Substitutions in a nanobody against a YARHG domain-containing protein

The starting design is a 125-residue nanobody, modelled with all three binding loops resting against a YARHG domain-containing protein from a Verrucomicrobiota bacterium. All structures and binding outcomes here come from computation, and none is measured.

Target sequence: MFPETRTRRLTAADVAGWDEDKLRYAINEIYARGGYDFATPEIKDIFMRLSWYNDRVVIGRSQDEAARHLSPLENANLEFLQRIRQARVH

Starting nanobody: QVQLVESGGGSVQAGGSLRLSCAASGNTDNVNTMGWFRQGPGKEREGVASILTLYGLTYYTDSVKGRFTISQDNAKNTIYLQMNSLKPEDTAMYFCAGLNKITLRNLKPESYNYWGRGTQVTVSS

Predicted structure:
């Protein structure tokens, strides 16, 4: 439910109100679009209930492999969100 | 601050239907799980249904499956509980609750951050 991650570059203002859990699920949704096979059971349980993820997931696919199936824009937003999460830890 | 306001409670005969609404206002950006809870006379508050609002995924306690439906408005500020085939044992104060966590299957009252004042549902024989 983060359509903006595939349509435009995200900014700090876009995510300023998001908590850690929301940032985590924005990143997870991008990897899910790339067919990532989630290792964490609770995360996989959520995405497996989404019909579009069932159509895309490839058993055993890593995050690195999933990223190869993402657009340049999606990968740019993935990297941005990861940097935001890292910055908030410190 | 998040405010939750329930409406739609009332009295019905067994077999009847009611629809509850819960309007959320305030800082709702990170309220991604919402639920309905109920408390009957002399009983502990129990979970009825939850919705992971981010993805529209629902979960129900066993006693209401097939009879109750939790749903949300596309604006994501209002959730509903459609209650069909009501039984006298459904008589309770019904509460709306919100949670600042993305989770599925959570019907534990102690997990929820925000609560409404409740709306009474009374089902007569």
């Amino acid at each position: 439910m983060f359509p903006e991650t595939r349509t435009r570059r995200l900014t700090a203002a876009d995510v300023a109100g998001w908590d850690e859990d929301k940032l985590r699920y924005a990143i997870n949704e991008i990897y899910a679009r790339g067919g990532y096979d989630f290792a964490t059971p609770e995360i996989k349980d959520i995405f497996m209930r989404l019909s579009w993820y069932n159509d895309r997931v490839v058993i055993g696919r890593s995050q690195d492999e999933a990223a190869r199936h993402l657009s340049p824009l999606e990968n740019a937003n993935l990297e941005f969100l990861q940097r935001i999460r890292q910055a908030r830890v410190h | 601050q998040v405010q939750l306001v329930e409406s739609g409670g009332g009295s019905v005969q067994a077999g009847g239907s009611l629809r509850l609404s819960c309007a959320a206002s305030g800082n709702t950006d990170n309220v991604n799980t919402m639920g309905w809870f109920r408390q009957g006379p002399g009983k502990e508050r129990e979970g009825v249904a939850s919705i992971l609002t981010l993805y529209g995924l629902t979960y129900y306690t066993d006693s209401v499956k097939g009879r109750f439906t939790i749903s949300q408005d596309n604006a994501k500020n209002t959730i509903y509980l459609q209650m069909n085939s009501l039984k006298p044992e459904d008589t309770a104060m019904y509460f709306c609750a919100g949670l600042n966590k993305i989770t599925l299957r959570n019907l534990k009252p102690e997990s929820y951050n925000y609560w409404g004042r409740g709306t009474q549902v009374t089902v007569s024989s």

Numbering runs sequentially along each chain. In CDR1, Asp29 and Asn30 form hydrogen bonds to the target's Gly17, Asp19 and Lys22. In CDR2, Leu54 meets the target's Met1 and Phe2, while Leu52, Tyr55 and Leu57 gather around its Ile46. In CDR3, Ile102 lies against the target's Asp21 and Tyr25, and Leu104 and Arg105 face the helix carrying Asp45, Ile46 and Arg49. Each step is compared with the parent sequence, meaning the best design so far.

1. How does the L54V substitution alter the interaction between binder and target? Prediction: It leaves the interaction about the same. Leu54 rests against the target's N-terminal Met1 and Phe2. The smaller valine keeps the Phe2 contact and trades packing against Met1 for a hydrogen bond between their backbones. The gain and loss may cancel, and the parent sequence keeps Leu54.

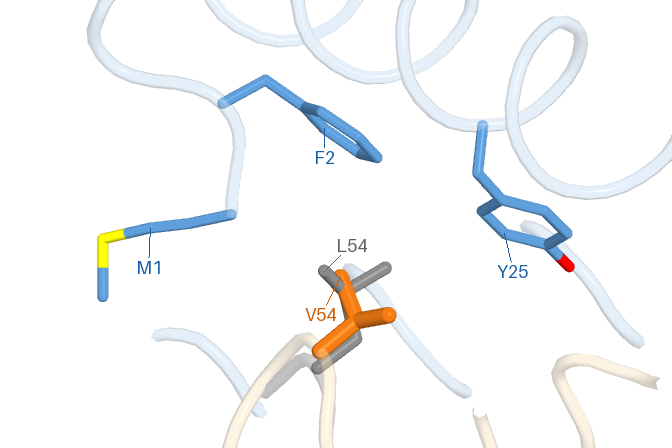
L54V beside the target's Met1, Phe2 and Tyr25, with the old side chain gray, the new one orange and target residues blue. Each close-up shows one of several predicted models, with close polar atoms joined by dashes; the description keeps to bonds found in a majority of the models.

2. If we make I102W and L104I, do we lose affinity? Prediction: Yes, affinity falls sharply. In CDR3, Ile102 contacts the target's Asp21 and Tyr25, and Leu104 contacts its Ile46 and Arg49. The variant cannot be placed reliably on the target, so its contacts are unknown. Tryptophan's bulk or isoleucine's different branching could be responsible, but this step cannot separate them.

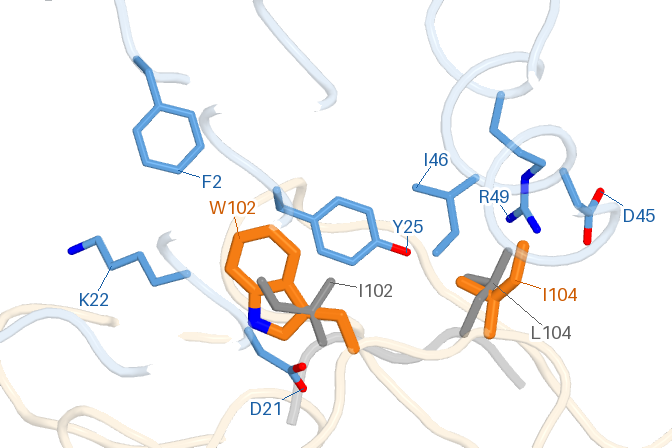
I102W and L104I with the target's Asp21, Tyr25, Ile46 and Arg49.

3. Quick question: do L52S and L57I make the nanobody bind better? Prediction: No, it binds far worse. Both CDR2 leucines touch the target's Ile46, and Leu57 also reaches Arg49 and Leu50. No dependable binding arrangement emerges for the variant. Shrinking one side chain and reshaping the other plausibly disrupts the hydrophobic cover over Ile46, though neither can be blamed alone.

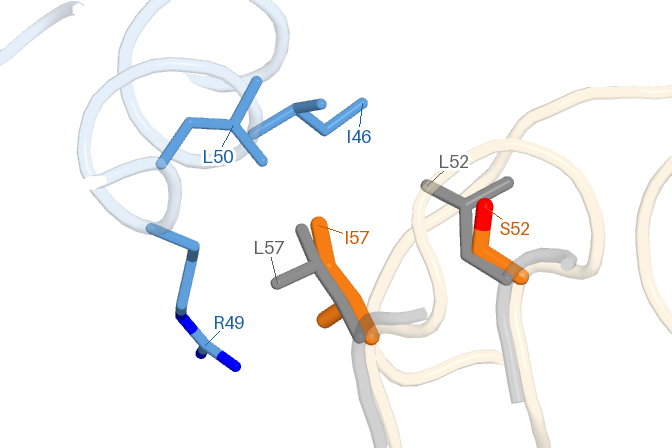
L52S and L57I facing the target's Ile46, Arg49 and Leu50.

4. How does L52N alter the interaction? Prediction: The interaction is diminished. Leu52 sits against the target's Ile46, whereas asparagine only grazes it. The binder's Asn30 also loses its hydrogen bond to the backbone of target Asp19. Asparagine resembles leucine in outline, but its polar amide is probably a poor partner for a hydrocarbon side chain.

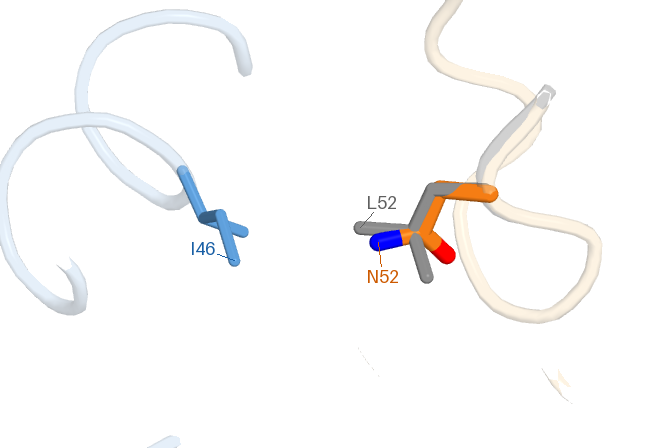
L52N next to the target's Ile46.

5. If we make Y55E, do we lose affinity? Prediction: Yes, a great deal. Tyr55 in CDR2 lays its ring against the target's Ile46, Phe47 and Leu50 and hydrogen-bonds to Glu29. The variant has no trustworthy modelled position. A likely reason is that glutamate removes the ring and brings a negative charge toward both a hydrophobic patch and the acidic Glu29.

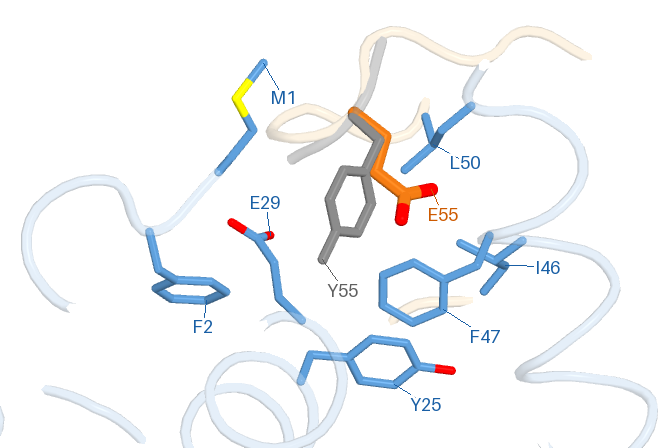
Y55E laid onto the parent sequence's pose, with the target's Glu29, Ile46, Phe47 and Leu50.

6. Do N32Y and R105Y make the nanobody bind better? Prediction: No, binding stays about the same. In CDR1, Asn32 only brushes the target's Lys22, while Tyr32 hydrogen-bonds to Asp19 and contacts Asp21. In CDR3, Tyr105 rests on target Asp45, giving up arginine's salt bridge there but removing a positive charge near target Arg49. The binder's Leu104 gains a backbone hydrogen bond to target Glu42, while its Asp29 and Asn30 lose their hydrogen bonds. These effects may offset each other, and neither substitution is kept.

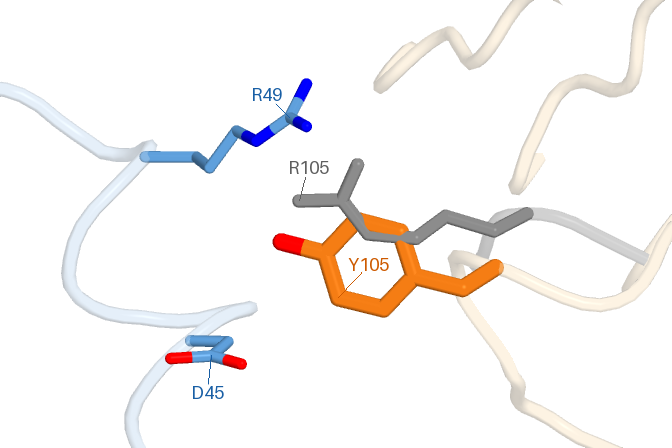
R105Y with the target's Asp45 and Arg49.

7. What does L57W do to the interaction? Prediction: The interaction is greatly diminished. Leu57 fits against the target's Ile46, Arg49 and Leu50, and with tryptophan there the complex cannot be modelled with confidence. Both residues are hydrophobic, so the difficulty is probably the size and shape of the rigid double ring.

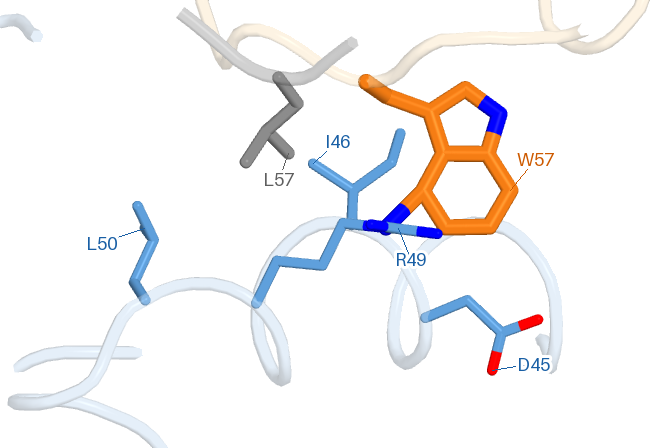
L57W near the target's Asp45, Ile46, Arg49 and Leu50.

8. If we make L57V, do we lose affinity? Prediction: Yes, affinity falls. Valine keeps leucine's contact with the target's Arg49 but loses Ile46 and Leu50, apparently because it is too short. Elsewhere, the binder's Tyr55 picks up target Tyr25, and its Leu104 gains contact with Asp45 and a backbone hydrogen bond to Glu42, without making up the loss.

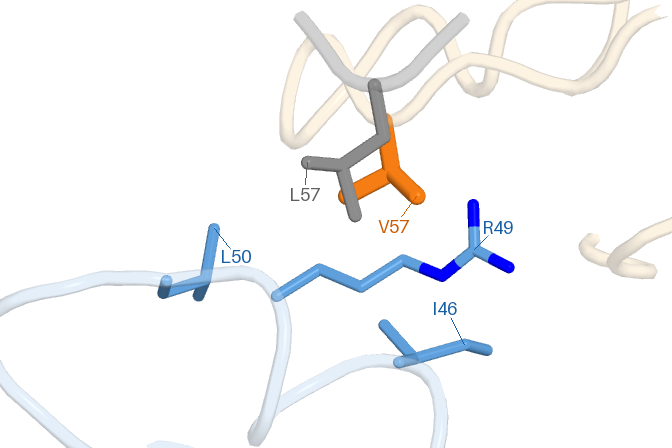
L57V with the target's Ile46, Arg49 and Leu50.

9. Does I102L make the nanobody bind better? Prediction: No, it binds worse. Leucine preserves the backbone hydrogen bond to the target's Asp21 and the contact with Tyr25, but it no longer nestles against Asp21 as isoleucine does. The two side chains are isomers, which suggests that shape matters at this CDR3 position as well as hydrophobicity.

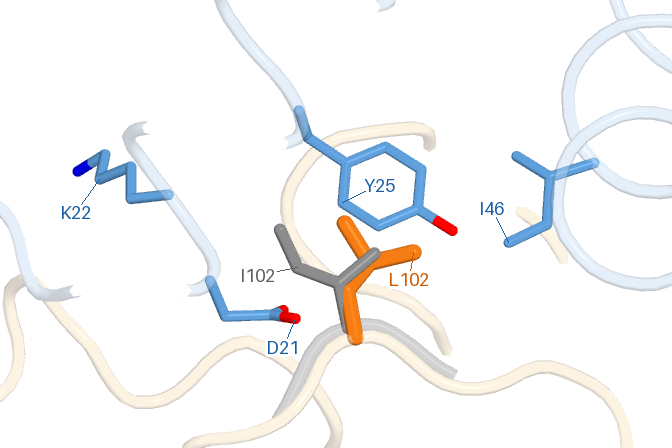
I102L beside the target's Asp21, Lys22, Tyr25 and Ile46.

10. How does K101R alter the interaction? Prediction: It leaves the interaction essentially unaltered. Lys101 in CDR3 makes only glancing contact with the target's Asp21, while arginine forms a salt bridge with Glu42. Pairing charges means stripping some water from each, which may use up the benefit. The parent sequence keeps Lys101.

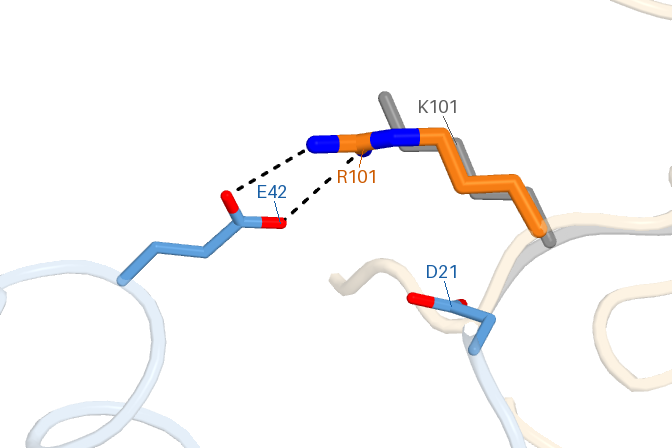
K101R with the target's Asp21 and Glu42.

11. If we make I102N, do we lose affinity? Prediction: Yes, affinity drops steeply. Ile102 lies against the target's Asp21 and Tyr25, with a backbone hydrogen bond to Asp21, and the variant finds no convincing placement. Asparagine could in principle make the same backbone bond, so the loss more likely reflects the missing nonpolar surface against Tyr25.

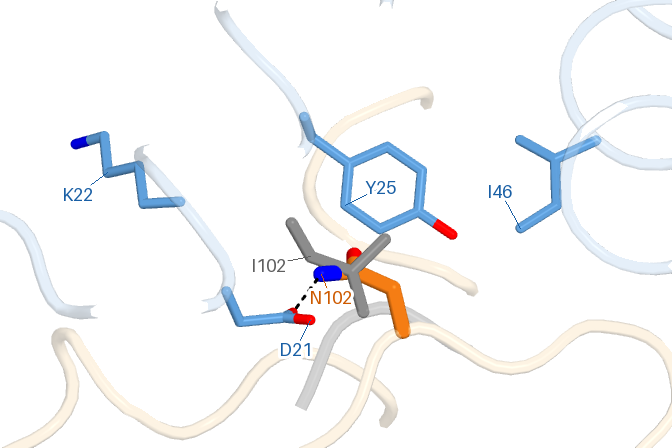
I102N near the target's Asp21, Lys22, Tyr25 and Ile46.

12. Do N30Y and N32A make the nanobody bind better? Prediction: No, it binds worse. Asn30 hydrogen-bonds to the target's backbone at Gly17 and Asp19, whereas tyrosine merely skims Asp19. Ala32 lacks even Asn32's faint contact with target Lys22, and the binder's Asp29 loses its backbone hydrogen bond to that lysine. CDR1 seems to lose its polar attachment, although each substitution's share is unknown.

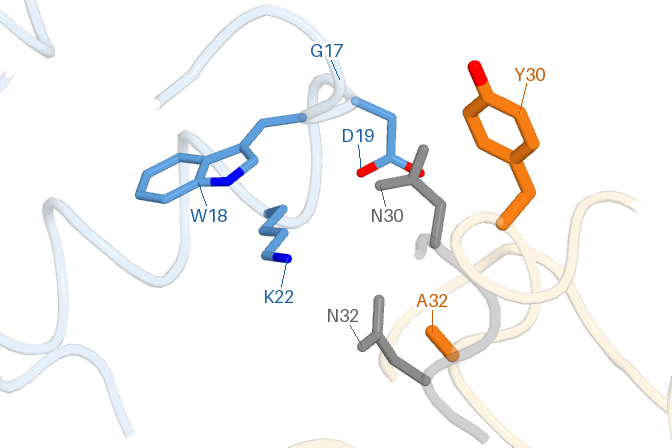
N30Y and N32A along the target's Gly17, Trp18, Asp19 and Lys22.

13. How does L57Q change the interaction? Prediction: The interaction is diminished. Glutamine still touches the target's Ile46 and Arg49 and adds a hydrogen bond to the Ile46 backbone, but it gives up Leu50. The binder's Tyr55 gains contact with target Tyr25, while its Leu104 loses Arg49. The new hydrogen bond appears to be worth less than leucine's nonpolar fit.

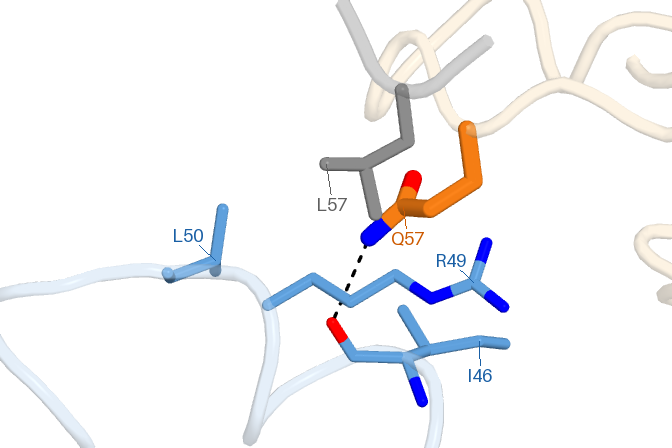
L57Q facing the target's Ile46, Arg49 and Leu50.

14. If we make L54I, do we lose affinity? Prediction: No, we gain it. Isoleucine retains leucine's contacts with the target's Met1 and Phe2 and adds a backbone-to-backbone hydrogen bond with Met1. Valine makes that bond in step 1, but at the expense of packing. Branching at the beta carbon may favor the required backbone shape, with isoleucine's extra carbon preserving the Met1 contact. L54I enters the parent sequence.

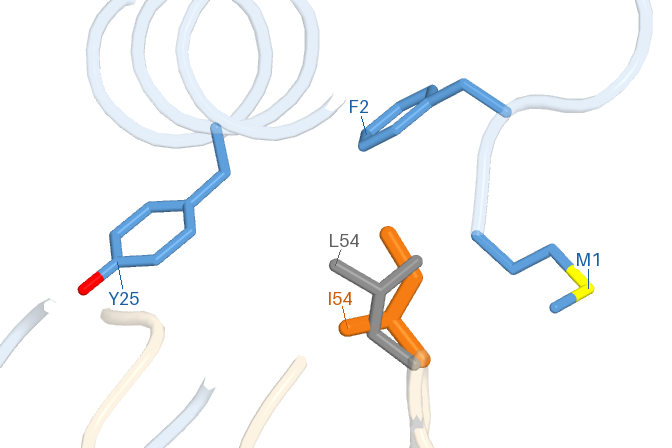
L54I beside the target's Met1, Phe2 and Tyr25.

15. Quick question: does L52W make the nanobody bind better? Prediction: No, it binds much worse. Leu52 leans on the target's Ile46, and the tryptophan variant yields no reliable complex to inspect. The binder's Tyr55, Leu57 and Leu104 surround the same target residue, so there may be too little room for a large ring.

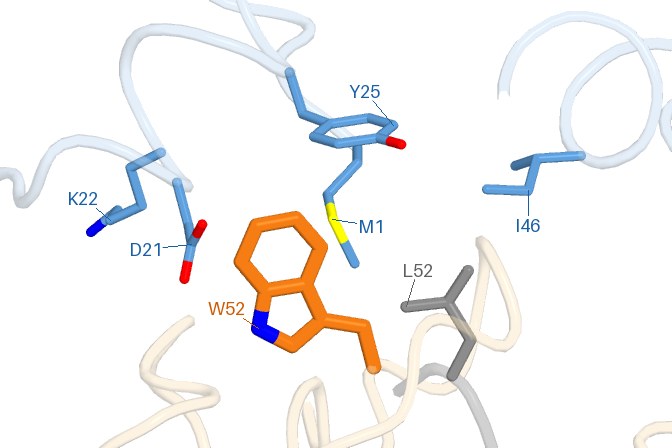
L52W with the target's Met1, Asp21, Lys22, Tyr25 and Ile46.

16. How does N32H alter the interaction? Prediction: The interaction is enhanced. Where Asn32 scarcely reaches the target's Lys22, histidine settles against both Lys22 and Asp19 and hydrogen-bonds to Asp19. The binder's Asp29 loses its backbone hydrogen bond to Lys22, but Asn30 keeps the bonds it loses in step 6. A compact polar ring seems to fill this space with little disturbance. N32H joins L54I in the parent sequence.

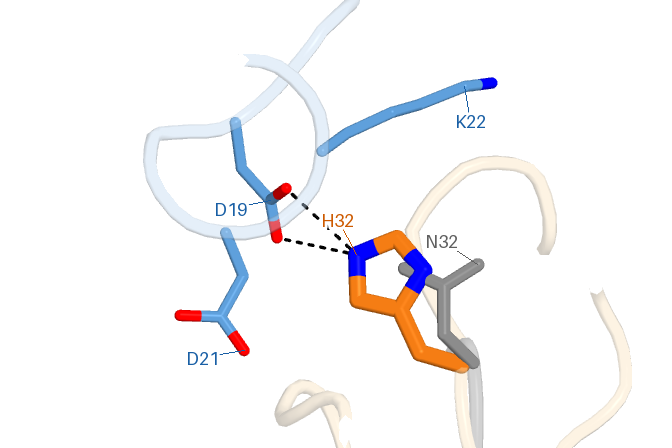
N32H with the target's Asp19, Asp21 and Lys22.

17. If we make I102F and R105N, do we lose affinity? Prediction: No, we gain it. Phe102 keeps isoleucine's contacts with the target's Asp21 and Tyr25, including the backbone hydrogen bond, and its ring may suit the tyrosine. Asn105 gives up the salt bridge to target Asp45 but hydrogen-bonds to Arg49, which arginine probably repels. Elsewhere in the binder, Leu104 gains contact with target Asp45, Asp29 recovers its bond to Lys22, and Thr103 loses a hydrogen bond to Glu42. Ile54's backbone bond to target Met1, which seems to vary between models, appears again. Both substitutions are kept, and neither can be credited alone.

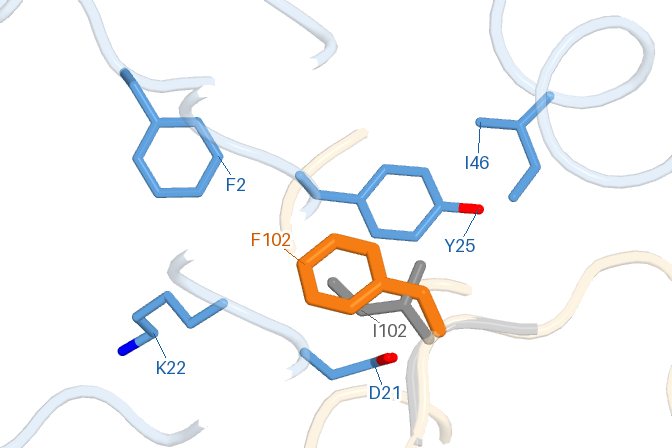
I102F among the target's Phe2, Asp21, Lys22, Tyr25 and Ile46.

The best design overall carries N32H, L54I, I102F and R105N. It is predicted to bind far better than the starting nanobody, and its interface is modelled with confidence.

Final nanobody: QVQLVESGGGSVQAGGSLRLSCAASGNTDNVHTMGWFRQGPGKEREGVASILTIYGLTYYTDSVKGRFTISQDNAKNTIYLQMNSLKPEDTAMYFCAGLNKFTLNNLKPESYNYWGRGTQVTVSS

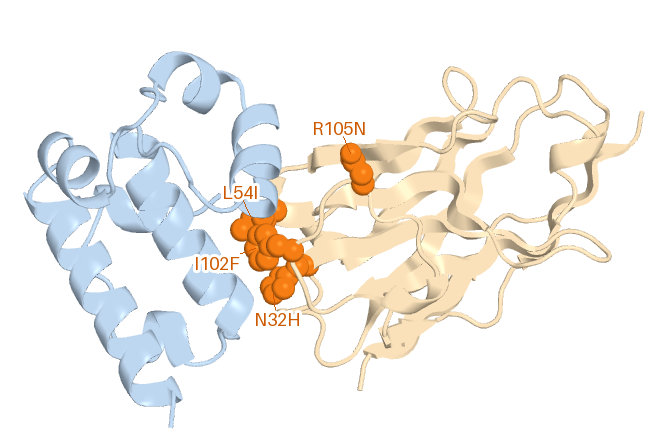
The whole final complex, with the target pale blue, the binder pale orange and the side chains that differ from the start as orange spheres.

The predictions favor a binder that closely fits the target's hydrophobic patch at Ile46, Phe47 and Leu50. The binder's Leu52, Tyr55, Leu57 and Leu104 cover this patch, with the tyrosine also bonding to target Glu29. Leucine outperforms every replacement tried at 52 and 57, so bulkier, shorter or polar residues are best avoided there, as is glutamate at 55. Leu104 is never changed alone, which leaves its requirements less certain.

Around that core, the predictions favor isoleucine at binder position 54, where it combines packing with a backbone hydrogen bond to the target's N-terminus. Position 102 calls for a suitably shaped nonpolar side chain against target Asp21 and Tyr25: isoleucine serves, as does phenylalanine alongside Asn105, while leucine and especially asparagine fare worse.

At the polar edges, the favored residues are compact hydrogen-bonding ones: Asn30 and His32 toward the target's loop around Asp19 and, more tentatively, Asn105 toward its Arg49. An added hydrogen bond or salt bridge does not guarantee stronger predicted binding, and new polar contacts look most useful when the existing packing survives.